# Side-chain swaps in a minibinder against a putative quinol monooxygenase

The target is a putative quinol monooxygenase from *Clostridioides mangenotii*.

Target sequence: MIKIIAKFFIKENELDNALNLCERLVVETRKEDGCISYEVYQDKSYKNQIVILEEWKNQDCLDNHSQADHFKYYVPQIVELSKDKTTNFYTKII

Starting binder: SALAAVDRLERVLTKPLREVNAKANIEFYAKYVAINKMKSKKLRKAAMARLERDHKAFNKAHRKVNDKVYAVIYPLRREARRIDGEQQQ

Predicted structure:
């Protein structure tokens, strides 16, 4: 199981546009085999900072996700609406 | 509070815009998927370029309407902050 934390620092006045794209990305991603969870959260203090919290069965499922049409279509657009993005990958140790 | 009233108004005024944008994104994505299934590289490239232009034109028109809504909201939010700040004093 692979845990992913993808953080987006959304540009001023682009939050609604970014969230619309995120909603479409979530709907399609949750249909994928091996997607255990895929959720979007907003920072309590900085409304334009959002995170996508992801859980994937294994690396093969994650590799398939990165090649999916909805990934290739929506993610670059969300990145364009962002000032910055960070992505970190985790495995469960406890 | 005055800010809470403006927040409610903002949600009401922007709801149709969010719905139109969400529907458009579904439709643009469906076209993207169909274009990716085309066998001709030349036709696929031309179709993708057209999709990108149409999507940009849609986003530009959508942003213009969105800006008009916020031209109403921003002054109201500024006044609401003033009102709420006076009530805290």
């Amino acid at each position: 199981m692979i845990k992913i934390i993808a953080k987006f620092f959304i540009k001023e006045n682009e939050l609604d546009n970014a969230l619309n794209l995120c909603e479409r990305l979530v709907v399609e991603t949750r249909k994928e085999d091996g997607c255990i969870s895929y959720e979007v959260y907003q920072d309590k203090s900085y409304k334009n900072q959002i995170v996508i919290l992801e859980e994937w069965k294994n690396q093969d499922c994650l590799d398939n996700h990165s090649q999916a049409d909805h990934f290739k279509y929506y993610v670059p657009q969300i990145v364009e609406l962002s000032k910055d993005k960070t992505t970190n990958f985790y495995t469960k140790i406890i | 509070s005055a800010l809470a009233a403006v927040d409610r108004l903002e949600r009401v005024l922007t709801k149709p815009l969010r719905e139109v944008n969400a529907k458009a994104n579904i439709e643009f994505y469906a076209k993207y998927v169909a274009i990716n299934k085309m066998k001709s590289k030349k036709l696929r490239k031309a179709a993708m370029a057209r999709l990108e232009r149409d999507h940009k034109a849609f986003n530009k028109a959508h942003r213009k309407v969105n800006d008009k809504v916020y031209a109403v909201i921003y002054p109201l939010r500024r006044e609401a902050r003033r009102i709420d700040g006076e009530q805290q004093q």

All structures and binding changes here are computed by a model rather than measured.

## Step 1: Tyr74Asn

For the Tyr74Asn variant, the predicted strength of binding grows greatly. Both side chains, on the binder's second helix, hydrogen-bond to target Asn13. New contacts appear elsewhere: binder Thr14 and Arg18 engage target Asp16, and binder Tyr70 rests against Asn13. The smaller residue may let the helices settle closer. This variant becomes the parent sequence, the best design so far, on which further swaps are made and judged.

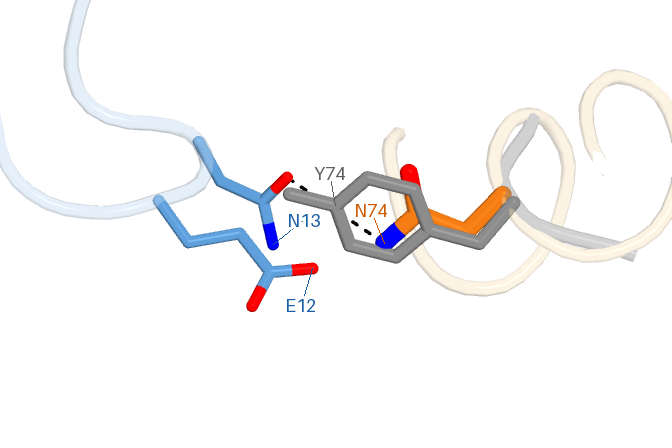
Tyr74Asn near target Glu12 and Asn13, with the old binder overlaid on the new pose, the old side chain gray, the new one orange and target residues blue. Dashes in these pictures mark polar contacts in a single prediction; the text goes by what most predictions agree on, which may be fewer bonds.

## Step 2: Phe28Val and Tyr32Val

Adding Phe28Val and Tyr32Val to the binder should make binding much weaker. On the first helix, Val28 gains packing against target Tyr73, but Val32 keeps only Tyr73 and loses Asp69. Binder Tyr29 also loses its hydrogen bond to the backbone of target His70. Short, branched valines probably cover this surface less well than rings. Both swaps are dropped.

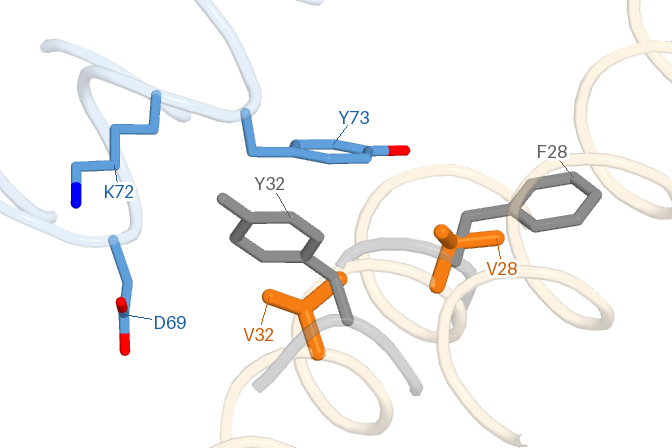
Phe28Val and Tyr32Val beside target Asp69, Lys72 and Tyr73.

## Step 3: Tyr29Met

According to the model, Tyr29Met likely diminishes binding sharply. Binder Tyr29 nestles among target Glu28, Asp69, His70, Tyr73 and Tyr74, and hydrogen-bonds to the His70 backbone. With methionine, the model cannot place the binder reliably, suggesting that a flexible chain is a poor substitute for the broad ring and its hydroxyl. Tyr29 stays.

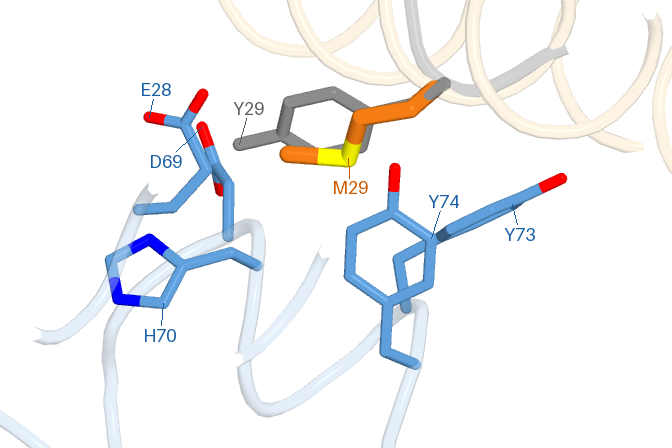
Tyr29Met among target Glu28, Asp69, His70, Tyr73 and Tyr74.

## Step 4: Glu10Arg and Asn66Gln

As a result of Glu10Arg and Asn66Gln, predicted affinity is gained. Binder position 10 trades a salt bridge with target Lys47 for one with Asp16. The longer Gln66 hydrogen-bonds to target Asn17 instead of the Asn13 backbone. Binder Arg77 escapes the like charge of Lys47 and bonds to Asn13, although binder His55 loses its packing on target Tyr73. Better charge matching may contribute, but neither swap is tested alone. Both enter the parent sequence.

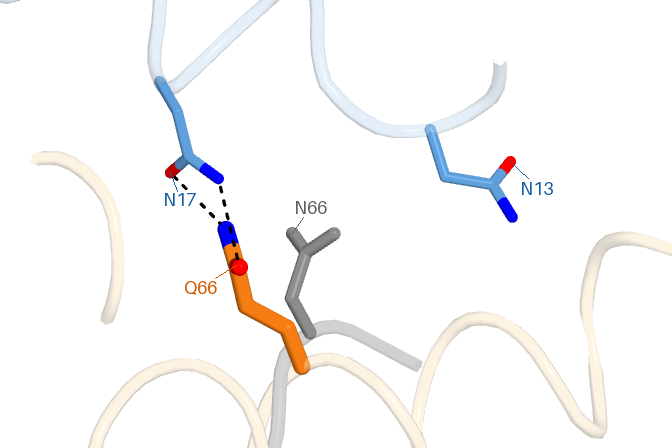
Asn66Gln beside target Asn13 and Asn17.

## Step 5: Arg18Met, Arg63Glu and Arg81Trp

Together, Arg18Met, Arg63Glu and Arg81Trp neither help nor hurt modelled binding. The binder gives up two salt bridges, from position 18 to target Asp16 and from 63 to Glu14. Met18 lies against Asp16 and Asn17, and binder His55 regains its packing, which may compensate. Position 81 makes no lasting contact with either residue. The parent sequence stands.

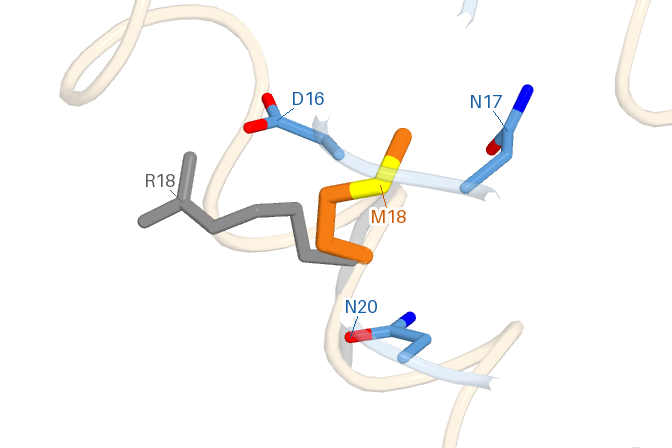
Arg18Met beside target Asp16, Asn17 and Asn20.

## Step 6: Arg63His

For the Arg63His variant, the predicted strength of binding persists. Histidine replaces the salt bridge to target Glu14 with a hydrogen bond and packing, so a positive charge seems unnecessary here. The swap is not kept.

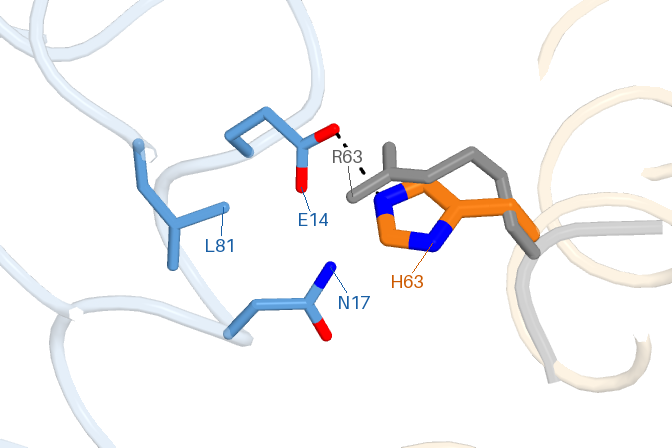
Arg63His near target Glu14, Asn17 and Leu81.

## Step 7: Tyr32Phe, Gln66Asn and Tyr70Asn

Introducing Tyr32Phe, Gln66Asn and Tyr70Asn should make binding far weaker. Phe32 still covers target Asp69 and Tyr73 and adds Lys72, while Asn70 still meets Asn13. However, the shortened Asn66 only grazes target Asn17, and binder Thr14 and Arg18 lose hydrogen bonds to Asp16 and Asn20. This polar network appears to loosen, though no single swap can be blamed. All three are discarded.

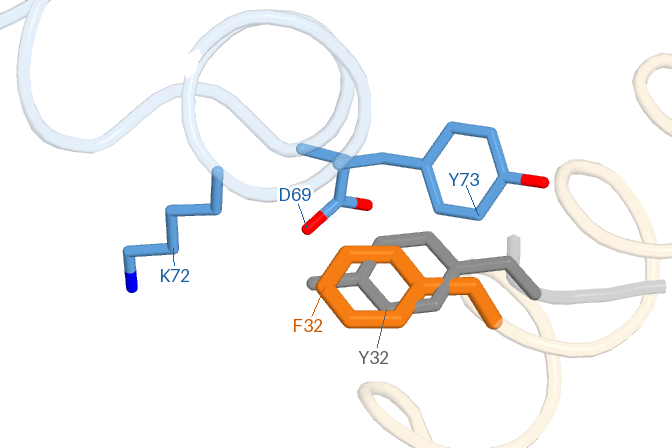
Tyr32Phe beside target Asp69, Lys72 and Tyr73.

## Step 8: Arg18Tyr

The model says Arg18Tyr likely has little effect on binding. The salt bridge to target Asp16 goes, but the ring lies along Asp16, Leu19 and Asn20, and the new residue hydrogen-bonds to Glu23. Binder Ala22 adds a backbone bond to Asn20. The gains seem only to balance the loss, and Arg18 stays.

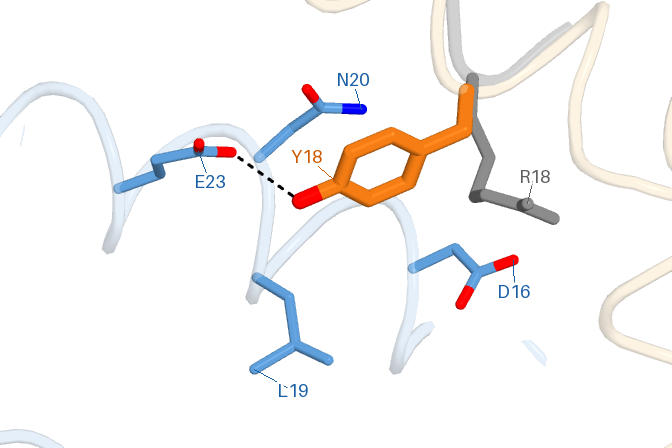
Arg18Tyr beside target Asp16, Leu19, Asn20 and Glu23.

## Step 9: Asn25His, Asn59Gln and Gln87Leu

With Asn25His, Asn59Gln and Gln87Leu, predicted affinity is neither gained nor lost. His25 sits against target Asn20 and Leu21, which asparagine only brushed. Gln59 just reaches target Gln77, and binder position 87 has no stable contact before or after. These additions appear too marginal to matter, and none is kept.

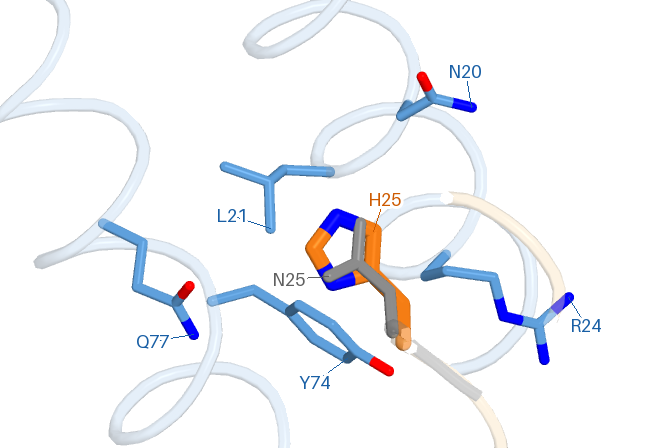
Asn25His near target Asn20, Leu21, Arg24, Tyr74 and Gln77.

## Step 10: His55Met

In the model, His55Met neither helps nor hurts binding. This second-helix position exchanges a hydrogen bond to target Tyr73 for packing against it, and binder Arg18 loses its backbone bond to Asn20. Tyr73 apparently accepts either a polar or a nonpolar neighbor here. The parent sequence is unchanged.

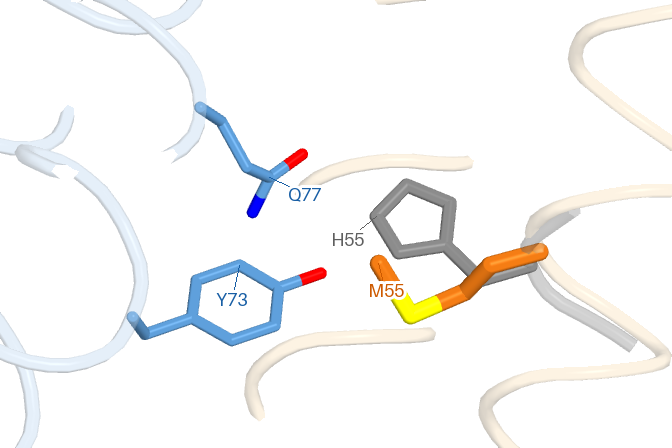
His55Met near target Tyr73 and Gln77.

## Step 11: Tyr32Ala

For the Tyr32Ala variant, the predicted strength of binding shrinks drastically. The ring that lay across target Asp69 and Tyr73 is cut to a methyl group, and no dependable binding position emerges. This isolated swap suggests that the ring helps anchor the binder, and Tyr32 is retained.

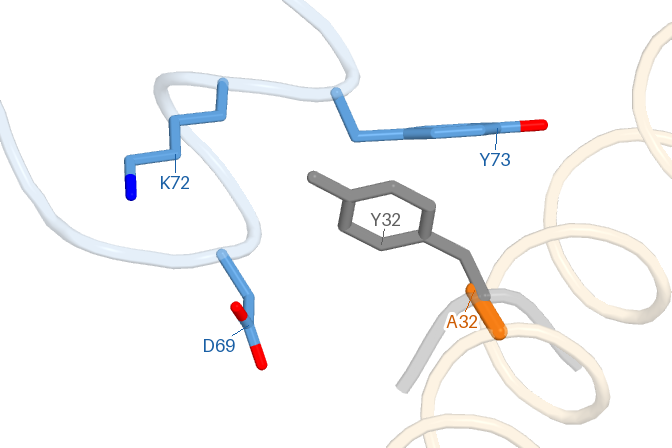
Tyr32Ala overlaid on the parent's pose, beside target Asp69, Lys72 and Tyr73.

## Step 12: Tyr29His and Arg63Lys

Adding Tyr29His and Arg63Lys should weaken binding greatly. Lys63 preserves the salt bridge to target Glu14. His29 hydrogen-bonds to target Glu28 and Tyr74 but loses Asp69, His70 and Tyr73. Since position 63 tolerates other changes, the smaller ring at 29 is the likelier cause. Neither swap is kept.

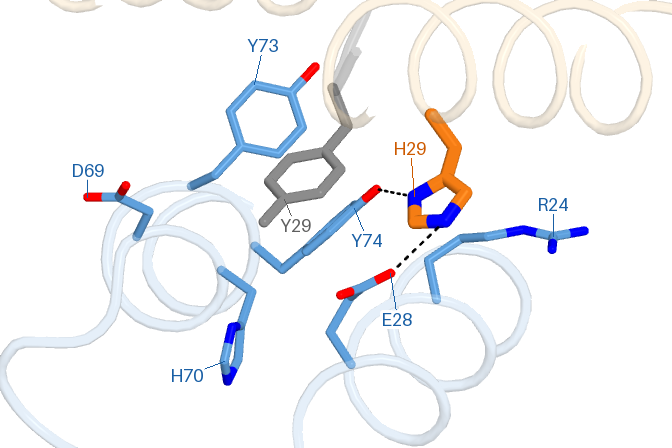
Tyr29His among target Arg24, Glu28, Asp69, His70, Tyr73 and Tyr74.

## Step 13: Arg18Gln, Gln66Tyr and Tyr70His

From what the model says, Arg18Gln, Gln66Tyr and Tyr70His together likely diminish binding. Gln18 holds target Asp16 by a hydrogen bond instead of a salt bridge and loses the backbone bond to Asn20. Tyr66 packs against Asn17 and shifts its hydrogen bond to the Asn13 backbone, while His70 of the binder still touches Asn13. Poorer polar pairing may be responsible, but the effects cannot be separated. The set is dropped.

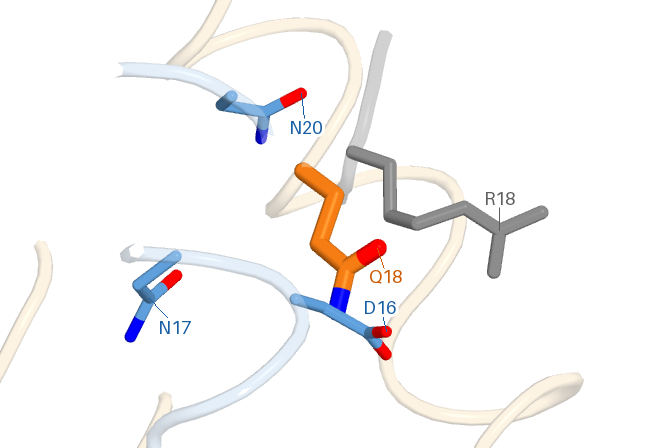
Arg18Gln beside target Asp16, Asn17 and Asn20.

## Step 14: Asn25Leu and His62Trp

As a result of Asn25Leu and His62Trp, much predicted affinity is lost. Binder Asn25 only skims target Asn20, Leu21 and Tyr74, whereas binder His62 hydrogen-bonds to Asn17. The variant's placement is uncertain. Bulky tryptophan may crowd the Asn17 site, or leucine may suit its partly polar surroundings poorly. Both are discarded.

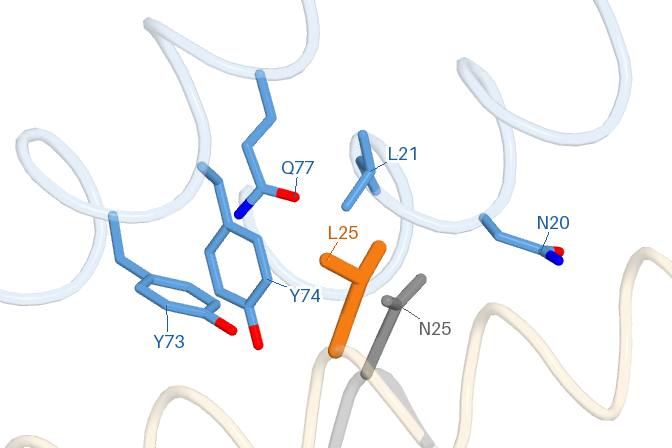
Asn25Leu overlaid on the parent's pose, near target Asn20, Leu21, Tyr73, Tyr74 and Gln77.

## Step 15: Arg18Ser, Phe28Leu and Arg81Phe

Combining Arg18Ser, Phe28Leu and Arg81Phe leaves modelled binding about the same. Ser18 loses target Asp16 but keeps the backbone bond to Asn20, which needs no particular side chain. Leu28, like phenylalanine, only brushes target Tyr73, and position 81 still lacks a steady partner. These three side chains seem to contribute little, and the parent sequence stands.

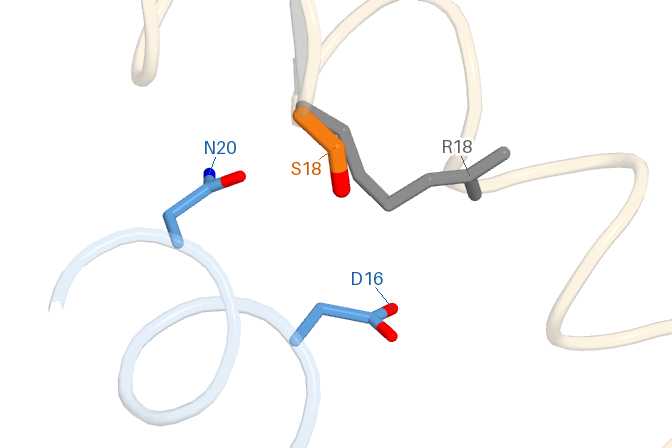
Arg18Ser beside target Asp16 and Asn20.

## Step 16: Tyr32Leu, Tyr70Arg and Asn74Glu

For the variant with Tyr32Leu, Tyr70Arg and Asn74Glu, predicted binding falls steeply. The binder loses the rings resting on target Asp69, Tyr73 and Asn13, and gains a negative charge where it lightly touched target Glu12. No trustworthy complex results. Lost packing and repulsion are both plausible causes, and the swaps are dropped.

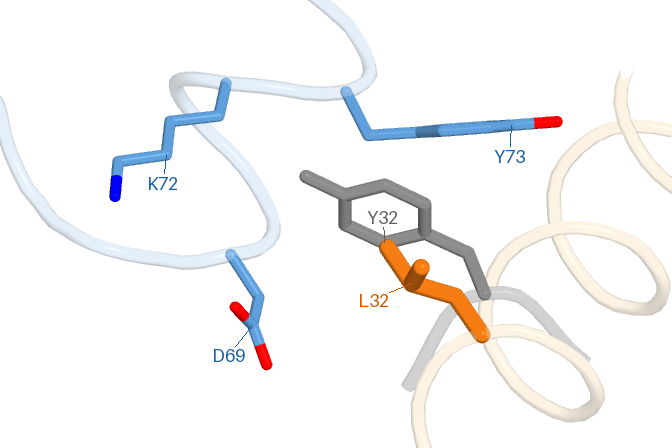
Tyr32Leu overlaid on the parent's pose, beside target Asp69, Lys72 and Tyr73.

## Step 17: Asn21His, His55Gln and Arg63Tyr

Adding Asn21His, His55Gln and Arg63Tyr should make binding tighter. Where Asn21 made only glancing contact, His21 packs against target Asn17 and Leu21 and hydrogen-bonds to Asn20. Gln55 keeps the hydrogen bond to target Tyr73 and adds packing, while Tyr63 replaces the Glu14 salt bridge with both kinds of contact. Binder Asn25 also settles onto Leu21. Pairing hydrogen bonds with a closer fit may explain the joint gain, and all three are carried forward.

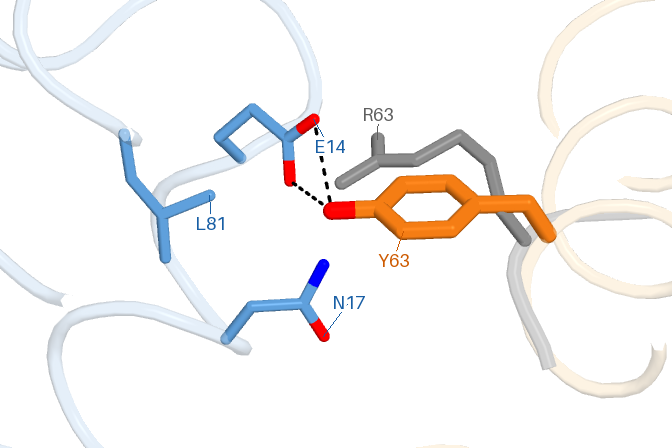
Arg63Tyr near target Glu14, Asn17 and Leu81.

## The resulting design

The best design carries Glu10Arg, Asn21His, His55Gln, Arg63Tyr, Asn66Gln and Tyr74Asn. It is predicted to bind far better than the starting binder, with a confidently modelled interface.

Final binder: SALAAVDRLRRVLTKPLREVHAKANIEFYAKYVAINKMKSKKLRKAAMARLERDQKAFNKAHYKVQDKVYAVINPLRREARRIDGEQQQ

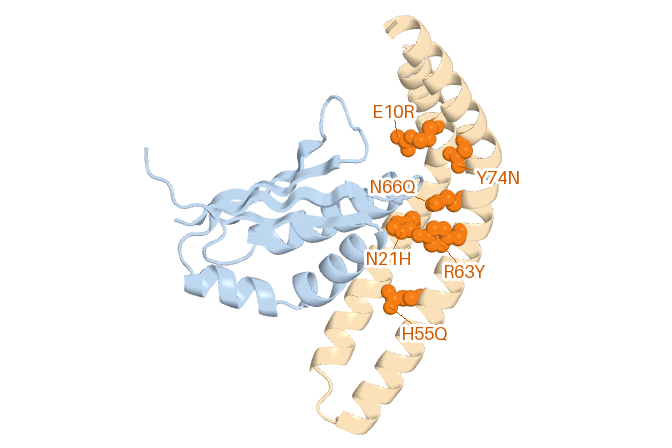
The whole final complex, with the target pale blue, the binder pale orange and side chains that differ from the start shown as orange spheres.

## What this target wants from a binder

The predictions favor tyrosines at binder positions 29 and 32, covering the target surface around Asp69, His70 and Tyr73. Position 29 appears to need both a broad ring and a hydrogen bond to the His70 backbone. Every variant that alters either tyrosine fares much worse, although only Tyr29Met and Tyr32Ala isolate the effect.

Along the target's polar stretch from Glu12 to Asn20, the predictions favor hydrogen-bonding side chains of suitable reach. Binder Arg10 and Thr14 meet Asp16; His21, His62 and Gln66 surround Asn17; Tyr70 and Arg77 meet Asn13; and Arg77 and Arg81 end up paired with Glu12. At binder position 74, small asparagine is strongly preferred to tyrosine.

Binder positions 18, 55 and 63 are more forgiving, and salt bridges at 18 and 63 appear dispensable. The predictions argue against removing the two anchoring tyrosines and, less certainly because the swaps come in groups, against disturbing positions 62, 66 and 70 or placing an acid beside target Glu12.